# Side-chain substitutions in an antibody Fv designed against a DUF2314 protein

The target is a DUF2314 domain-containing protein from the Bacillus cereus group.

Target sequence: MYTLVDGLMQNKLHPETFEIPTKEELSSLRNGKIVKLGFEEEGKLTERMWVSIVEVGSDRSEFKGVLDNIPAQLDTVKYQDVIEFEAKNILAIFED

Starting Fv, with each chain numbered sequentially: VH: EVQLQQSGADLVKPGASVKLSCTASGFTFINSFIHWVKQRPEQGLEWIGRIWIIKGKIKYDPKFQGKATITTDTSSNTAYLQLSSLTSEDTAVYYCASELDTLPPVLEYWGQGTSVTVSS VL: DIQMTQSPASLSASVGETVTITCRASGNIGFDLAWYQQKQGKSPQLLVYSKSSLADGVPSRFSGSGSGTQYSLKINSLQPEDFGSYYCQHSKRSPYTFGGGTKLEIK

Predicted starting complex, target first:
């Protein structure tokens, strides 16, 4: 099964090399925004993939989105799957 | 191995249009962004625009709105740049470059460039 | 739109010297800064991404640094193959503009 990278923890461990969105940037998220998540499966390379937000939780701590990439190696997640994630999992926000 | 193979040099008349191609291999084309970059003789690099292949989302530098049109054919892993209403200012080498999903958004791989010469 | 001001426009140096090229952004770009090398008659090649991370195969004599709006590329102990043009580019938001370039020539 896949897991999602904890970007907040990675930024705390590697602040000079692992960038995450600011609290201000995260506060702008709404349905239709696109975010990057890190997907991991045991024994495989992490894939950073784009997810389109379709639901923002009432306190902006939880999200649902649709996967907008075709995984290269991962086999427990596929294009168009609904992905549940938290703000800490967001590695980047797509700038259209 | 990643490759972006660009179409050959073009000599065109003012007022005409040209369509340049960029064919990708060695990576998952549909997940990528393809960027186009202009370099006039003895000049620096100018970003023209990019397309996110899977979503079909395109952005242009405002300077190229109406001049440049980016399209793709996913069945052939090919991106195109069309330049319209050509003038001498369009004489340049045009590069395609790929932004892959494995690195932050950077132009990781570049095509060899296509020279366009607009003779007046 | 974010503008990149790159300096110097040209630089002459000898093999073995250390040089620094700078870029200044007109707005905060954080980690979203890359450096490219273009040798005469060739396509650009990625050198540095995320302001300071070296692309694969790039020698450790290259280093990138900076934050906010001020960024530098440093080349220690110049080699003959390092002569050419260098460009910064931001990727914070469209348009993803380049710096004006620095031509590094042999003295």
């Amino acid at each position: 099964m896949y897991t999602l990278v904890d970007g907040l923890m990675q930024n705390k461990l590697h602040p000079e090399t692992f960038e995450i969105p600011t609290k201000e940037e995260l506060s702008s998220l709404r349905n239709g925004k696109i975010v990057k998540l890190g997907f991991e499966e045991e024994g495989k390379l992490t894939e950073r993939m784009w997810v389109s937000i379709v639901e923002v939780g009432s306190d902006r701590s939880e999200f649902k989105g649709v996967l907008d990439n075709i995984p290269a190696q991962l086999d427990t997640v596929k294009y168009q799957d609904v992905i549940e994630f938290e703000a800490k999992n967001i590695l980047a926000i797509f700038e259209d | 191995e990643v490759q972006l193979q660009q179409s050959g040099a073009d000599l065109v008349k003012p007022g005409a249009s040209v369509k340049l191609s960029c064919t990708a291999s060695g990576f998952t084309f549909i997940n990528s962004f393809i960027h186009w970059v202009k370099q006039r003789p003895e000049q620096g690099l100018e970003w023209i625009g990019r397309i996110w292949i899977i979503k079909g989302k395109i952005k242009y530098d405002p300077k190229f709105q109406g001049k440049a049109t980016i399209t793709t054919d996913t069945s052939s892993n090919t991106a195109y740049l069309q330049l319209s209403s050509l003038t001498s200012e369009d004489t340049a080498v045009y590069y395609c470059a790929s932004e892959l999903d494995t690195l932050p958004p950077v132009l990781e791989y570049w095509g060899q460039g296509t020279s366009v010469t607009v003779s007046s | 739109d974010i503008q990149m001001t790159q300096s110097p426009a040209s630089l002459s140096a000898s093999v073995g010297e250390t040089v620094t090229i700078t870029c200044r952004a007109s707005g905060n770009i954080g980690f979203d800064l890359a450096w490219y090398q273009q040798k005469q008659g060739k396509s650009p090649q990625l050198l540095v991404y995320s302001k300071s991370s070296l692309a694969d195969g790039v020698p450790s004599r290259f280093s990138g640094s900076g934050s906010g709006t001020q960024y530098s590329l440093k080349i220690n102990s110049l080699q003959p193959e390092d002569f050419g043009s260098y460009y910064c580019q931001h990727s914070k938001r469209s348009p993803y503009t380049f710096g004006g370039g620095t031509k590094l020539e042999i003295k």

The structures and binding effects described here are inferred by computation, not observed in experiments.

## Heavy-chain loops around target Ile70 and Phe94

The starting design is the first reference; H: and L: mark its heavy and light chains, and unprefixed residues belong to the target. With tyrosine in place of H:Asn31, H:Phe33 and L:Arg93, predicted binding is much weaker. In the reference, H:Asn31 hydrogen-bonds to Asn69 and the Ile70 backbone, H:Phe33 rests against Trp50 and Phe94, and L:Arg93 only grazes Glu95. Tyrosine probably cannot reproduce the short amide's bonds, but the mutant has no reliable modelled placement to confirm this.

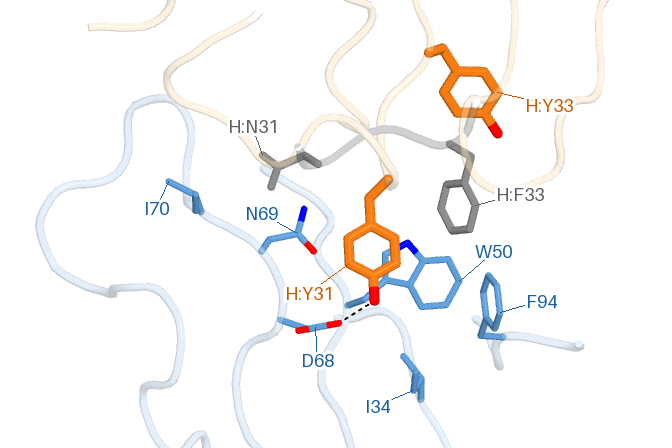
Tyrosines in place of H:Asn31 and H:Phe33 near Trp50, Asn69, Ile70 and Phe94, with old side chains gray, new ones orange and target residues blue. Each close-up shows one of several predicted models, with close polar atoms joined by dashes; the text goes by what most predictions agree on, which may be fewer bonds.

The second mutant has isoleucine in place of H:Arg50, leucine in place of H:Ile54, asparagine in place of L:Asp32 and arginine in place of L:Lys51. Predicted affinity decreases sharply. Originally H:Arg50 lies against Phe94, H:Ile54 meets Asp68 and Tyr79, and L:Lys51 brushes Glu16. Neutralizing L:Asp32 should ease repulsion from Glu19, yet the resulting complex is too uncertain to show any benefit.

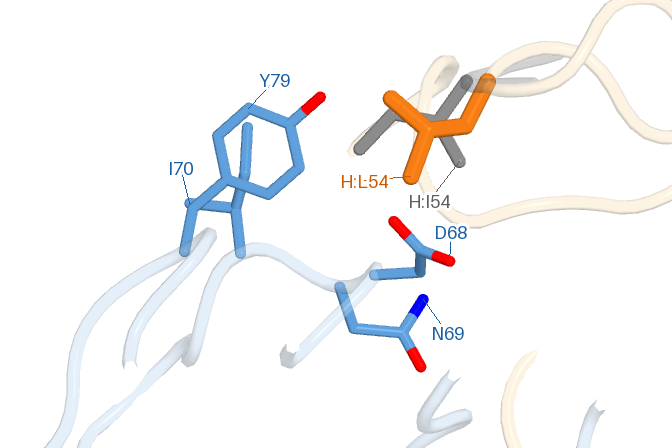
Leucine in place of H:Ile54, with Asp68 and Tyr79.

Leucine in place of H:Ile54, aspartate in place of H:Lys55 and glutamine in place of H:Asp101 give far lower predicted affinity. No dependable binding mode emerges. Glutamine removes a negative charge near Glu47, but aspartate replaces a salt bridge to Asp68 with a likely repulsion.

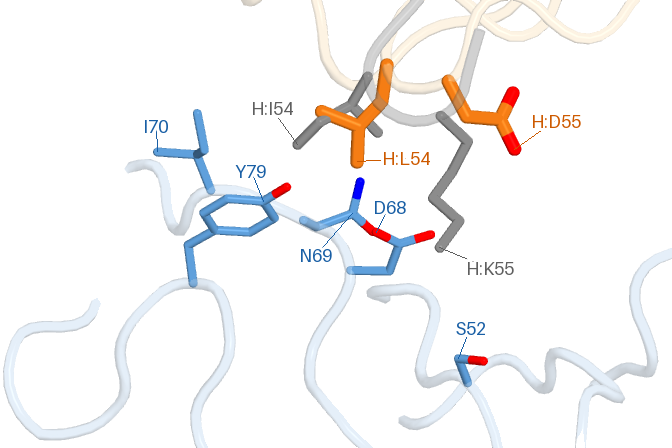
Leucine and aspartate in place of H:Ile54 and H:Lys55, near Asp68 and Tyr79.

With valine in place of H:Phe33, leucine in place of H:Arg50, phenylalanine in place of H:Leu103 and tyrosine in place of L:Arg93, predicted binding is again much weaker. The first two substitutions shrink neighbours of Phe94, and the others alter marginal contacts with Lys36 and Glu95. The mutant's placement is unresolved.

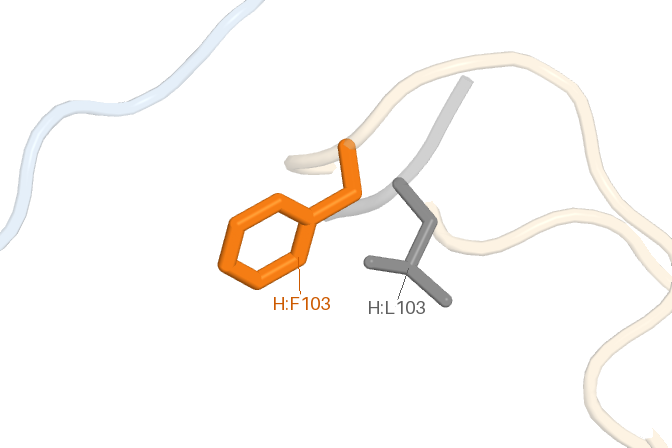
Phenylalanine in place of H:Leu103, with no target residue near enough to draw.

Alanine in place of H:Ile30 and glutamate in place of H:Lys59 leave predicted affinity essentially unchanged. Their packing against Ile70 and Asp96, respectively, fades to glancing contact, and H:Phe33 leaves Trp50. These interactions appear dispensable here, although the reference is retained.

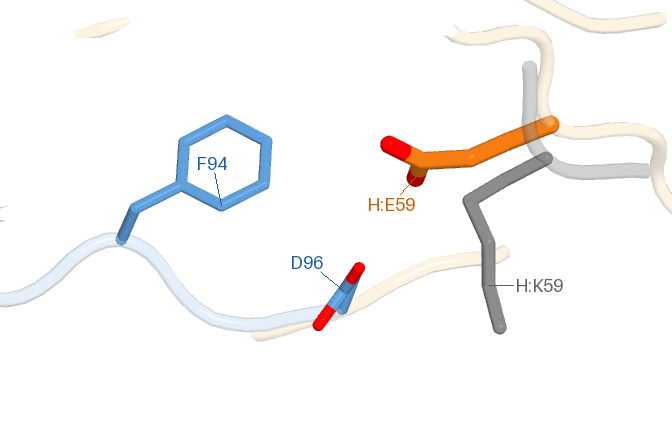
Glutamate in place of H:Lys59, beside Phe94 and Asp96.

Predicted affinity is lower with tryptophan in place of H:Asn31 and histidine in place of L:Phe31. The first removes the amide that bonds to Asn69 and Ile70, and the second puts a more polar ring where phenylalanine covers Glu16, Thr17 and Glu19. Either could contribute, as the new contacts cannot be established.

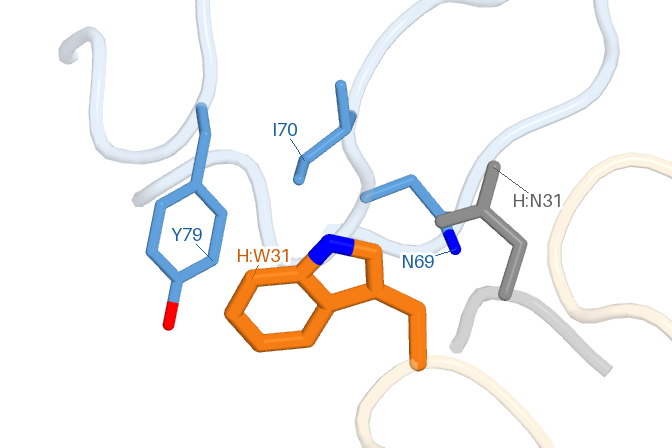
Tryptophan in place of H:Asn31, near Asn69, Ile70 and Tyr79.

Histidine in place of H:Arg50, on its own, makes predicted binding much weaker. Arginine packs against Phe94, next to the acidic Glu95 and Asp96, whereas the mutant finds no convincing position. Histidine, like the isoleucine and leucine tried earlier, is shorter and largely uncharged, which suggests that both reach and positive charge matter.

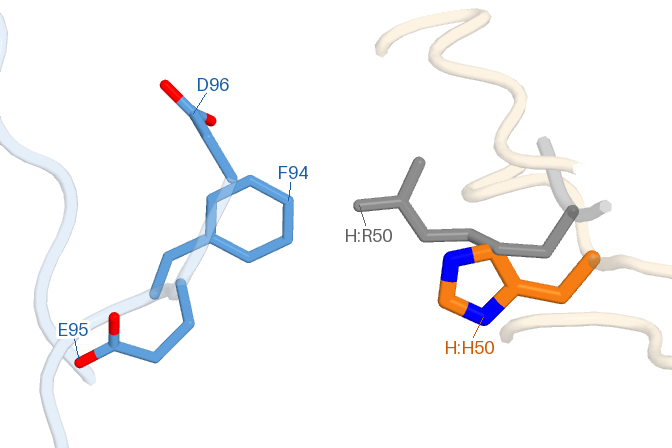
Histidine in place of H:Arg50, with Phe94, Glu95 and Asp96.

The next mutant carries valine in place of H:Ile30, asparagine in place of H:Ile54, phenylalanine in place of L:Arg93 and isoleucine in place of L:Tyr96. Predicted affinity decreases. The substitutions reduce the nonpolar surface offered to Ile70 and Tyr79 and remove the hydroxyl that bonds to the Glu95 backbone, though the uncertain model singles out no cause.

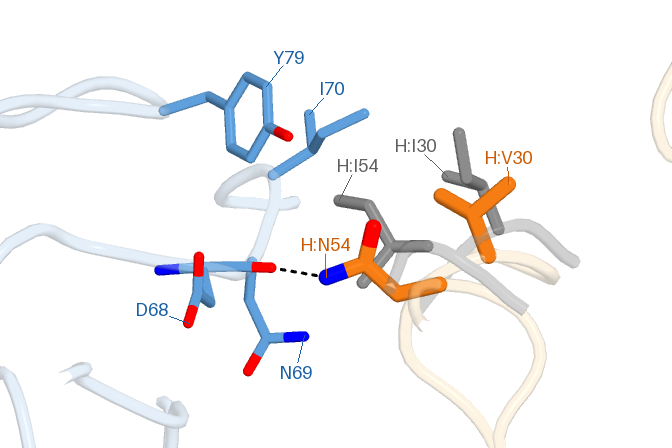
Valine and asparagine in place of H:Ile30 and H:Ile54, near Ile70, Asp68 and Tyr79.

Combining histidine in place of H:Arg50 with methionine in place of H:Ile54 yields far lower predicted affinity, again without a trustworthy complex. Histidine alone already has this effect, so little can be learned about methionine beside Asp68 and Tyr79.

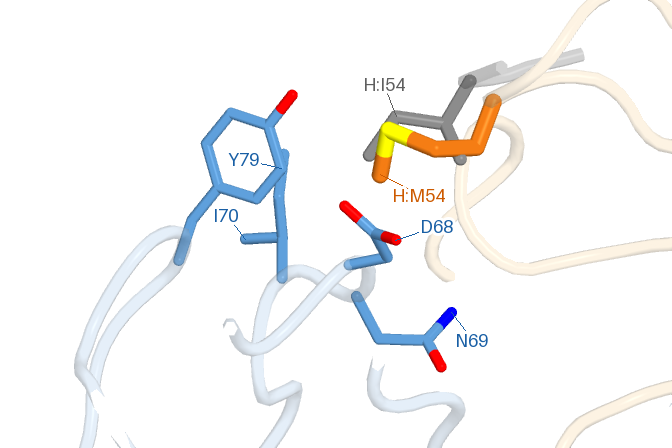
Methionine in place of H:Ile54, with Asp68 and Tyr79.

## CDR-H3 and the light-chain contact with Glu16 to Glu19

With isoleucine in place of H:Thr28, serine in place of H:Asp101 and isoleucine in place of L:Phe31, predicted binding is much stronger, and this mutant becomes the reference. H:Ile28 packs against Ile70 and Ala72, where threonine made no stable contact. H:Ser101 exchanges an unfavorable charge near Glu47 for a hydrogen bond to the Arg48 backbone.

L:Ile31 keeps Thr17 and Glu19 but releases Glu16, which now forms a salt bridge with L:Lys51, while H:Lys55 gains a hydrogen bond to Ser52. All three substitutions plausibly contribute.

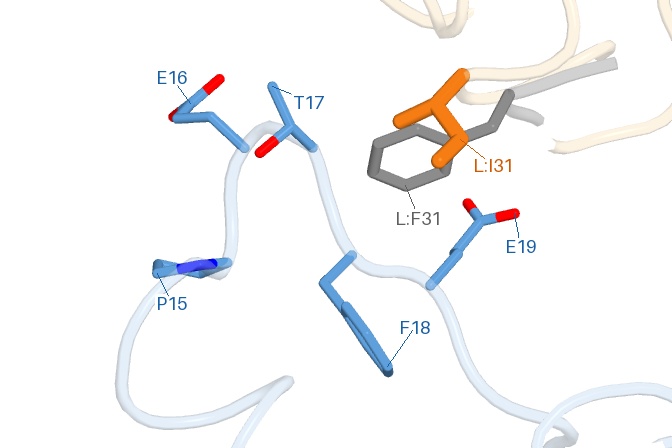
Isoleucine in place of L:Phe31, beside Glu16, Thr17 and Glu19.

Proline in place of H:Thr102 lowers predicted affinity. Both residues merely skim Arg48, so contacts do not explain the result; proline may constrain CDR-H3 unfavorably.

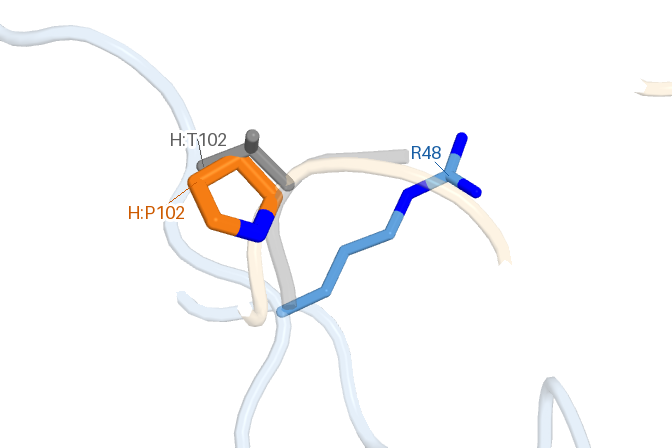
Proline in place of H:Thr102, near Arg48.

Predicted affinity stays about level with leucine in place of both H:Ile54 and L:Ile31, isoleucine in place of H:Lys57 and asparagine in place of H:Leu103. H:Leu54 adds Asp68 to its Tyr79 contact, and L:Leu31 adds Phe18 and a backbone hydrogen bond to Glu19. H:Ile57 keeps Phe94 but forfeits the salt bridge to Asp96, and position H:103 remains at the edge of Lys36. Gains and losses may cancel, and the reference stands.

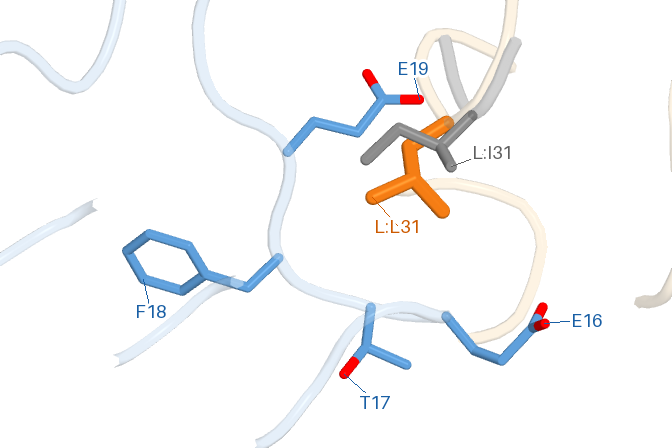
Leucine in place of L:Ile31, with Thr17, Phe18 and Glu19.

Serine in place of H:Thr102 increases predicted affinity and is carried forward. Its own contact with Arg48 remains faint. Elsewhere, H:Leu103 gains a backbone hydrogen bond to Lys36 and H:Arg50 a salt bridge to Asp96, while H:Lys59 loses its bond to the Asp96 backbone. Together with the proline result, this suggests that a less restrictive residue lets the loop settle better.

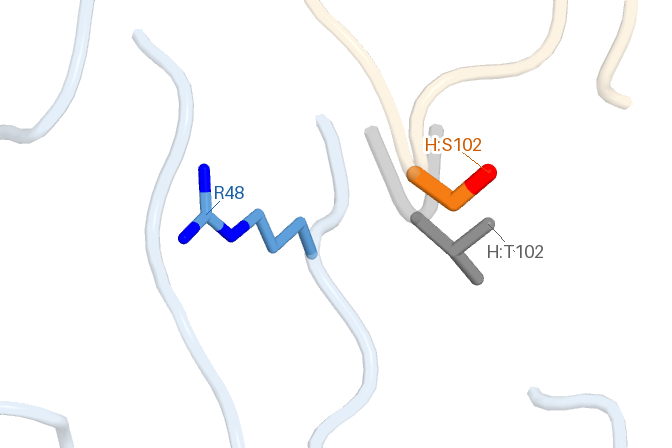
Serine in place of H:Thr102, near Arg48.

Leucine in place of H:Phe33, isoleucine in place of both H:Lys57 and H:Leu103, and histidine in place of L:Asp32 make predicted binding stronger, giving a new reference. H:Ile103 trades a backbone bond for packing against Lys36, Arg48 and Leu91, probably using the nonpolar stems of the two basic residues. H:Leu33 and H:Ile57 preserve contact with Phe94, and L:His32 just reaches Glu19.

Both salt bridges to Asp96 disappear, as do the hydrogen bonds to Ser52 and Arg48. Meanwhile H:Arg50 bonds to the Glu95 backbone, H:Trp52 meets Asp68 and L:Ile31 meets Phe18. Added packing seems to outweigh the polar losses, though no substitution is isolated.

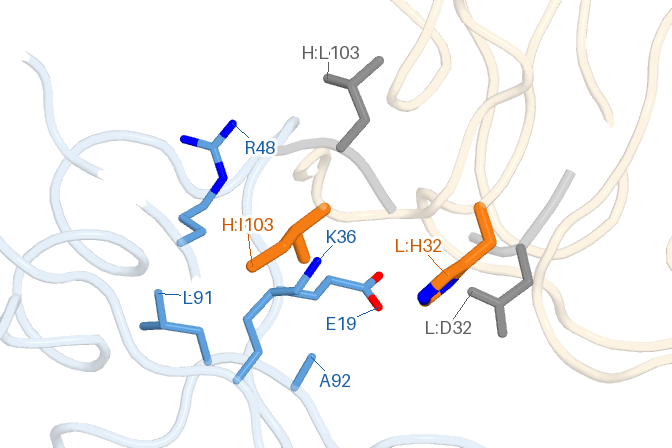
Isoleucine in place of H:Leu103 and histidine in place of L:Asp32, with Lys36, Arg48, Leu91 and Glu19.

With phenylalanine in place of L:Ile31, predicted affinity is lower. The ring regains Glu16 but gives up Phe18 and the backbone bond to Glu19. H:Ile103 also loses its packing, although several heavy-chain hydrogen bonds return. The larger side chain may shift how the whole Fv sits.

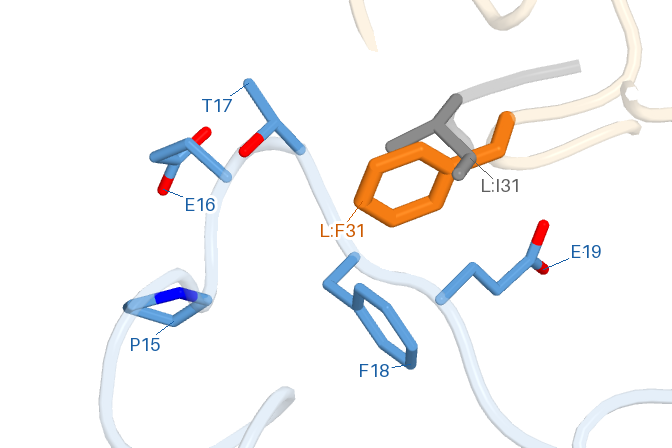
Phenylalanine in place of L:Ile31, beside Glu16, Thr17, Phe18 and Glu19.

## The CDR-H2 and CDR-L2 loops

Threonine in place of H:Ile53 and methionine in place of H:Ile54 raise predicted affinity, and the pair enters the reference. Flexible methionine spans Asp68 and Tyr79, where isoleucine here reaches only Tyr79. H:Lys59 also settles against Glu95, and H:Ser101 against Arg48. Position H:53 has no persistent target contact before or after, but an indirect contribution remains possible.

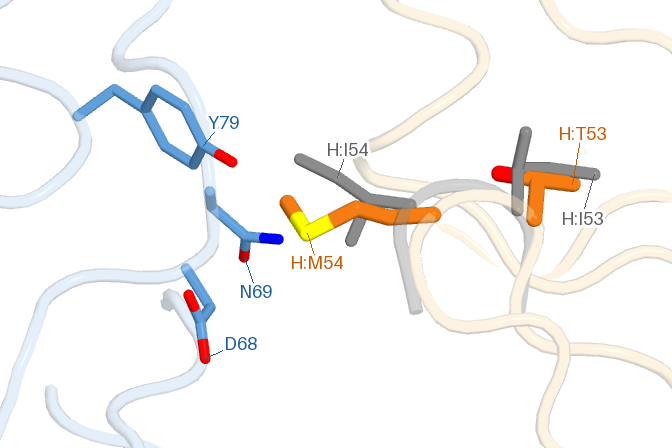
Threonine and methionine in place of H:Ile53 and H:Ile54, near Asp68 and Tyr79.

Threonine in place of L:Ser52 makes little difference to predicted binding and is not retained. Either residue sits at the fringe of Thr17, and the loss of L:Ser50 packing there has no evident cost.

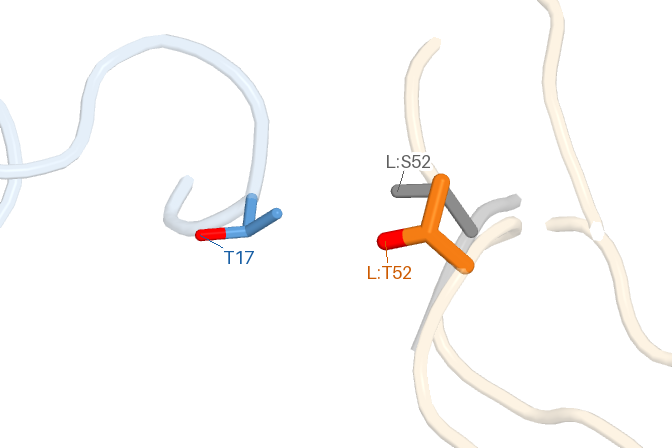
Threonine in place of L:Ser52, near Thr17.

Predicted affinity is likewise unchanged, or nearly so, with tyrosine in place of H:Ile57. The ring adds Ile34 to the existing Phe94 contact, but the extra surface brings no clear advantage, and isoleucine stays.

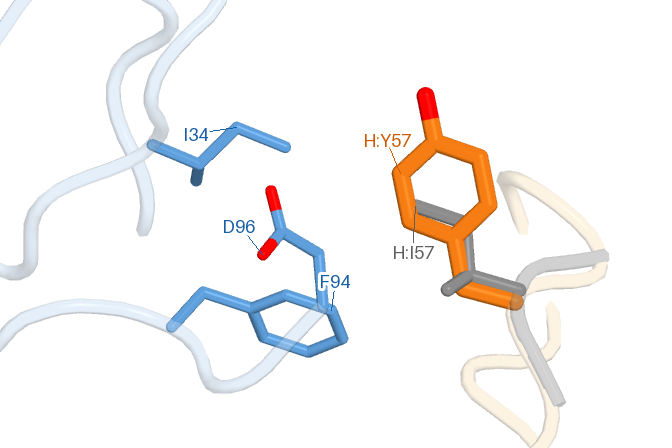
Tyrosine in place of H:Ile57, with Ile34, Phe94 and Asp96.

## The assembled interface

The best design overall is the reference carrying H:Thr53 and H:Met54. Its predicted binding is much stronger than that of the starting Fv, and its interface is modelled with confidence.

Final sequence: VH: EVQLQQSGADLVKPGASVKLSCTASGFIFINSLIHWVKQRPEQGLEWIGRIWTMKGIIKYDPKFQGKATITTDTSSNTAYLQLSSLTSEDTAVYYCASELSSIPPVLEYWGQGTSVTVSS VL: DIQMTQSPASLSASVGETVTITCRASGNIGIHLAWYQQKQGKSPQLLVYSKSSLADGVPSRFSGSGSGTQYSLKINSLQPEDFGSYYCQHSKRSPYTFGGGTKLEIK

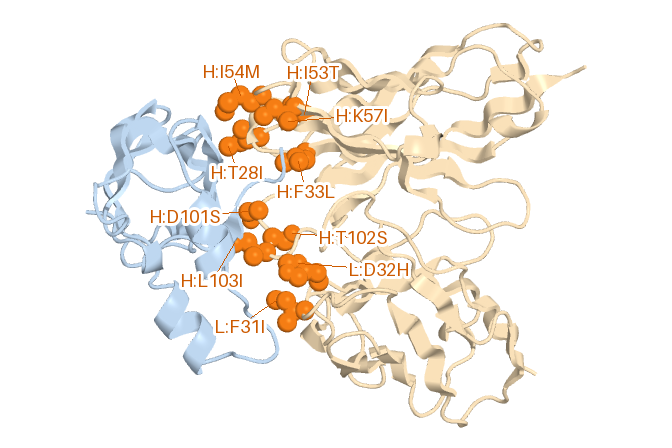
The final complex, with the target pale blue, the binder pale orange and side chains that differ from the start as orange spheres.

The predictions favor a core in which H:Trp52, never varied, covers Ile34, Trp50, Asp68 and Phe94, with arginine at H:50 beside the target's acidic end. They favor aliphatic side chains at H:28 against Ile70 and Ala72, at H:103 against Lys36, Arg48, Leu91 and Ala92, and at L:31 along Thr17 to Glu19. Methionine suits H:54, and small serines suit H:101 and H:102. Of these gains, only isoleucine at L:31 and serine at H:102 have support from single substitutions.

The modelled polar anchors include H:Asn31 at Asn69 and Ile70, H:Lys55 at Asp68, L:Lys51 at Glu16, and L:Ser94 and L:Tyr96 at Glu95, whereas salt bridges to Asp96 appear optional. The clearest changes to avoid are replacing H:Arg50, proline at H:102 and phenylalanine at L:31. On evidence from combined substitutions only, the predictions also disfavor large aromatics at H:31 and acidic residues facing Asp68 or Glu47.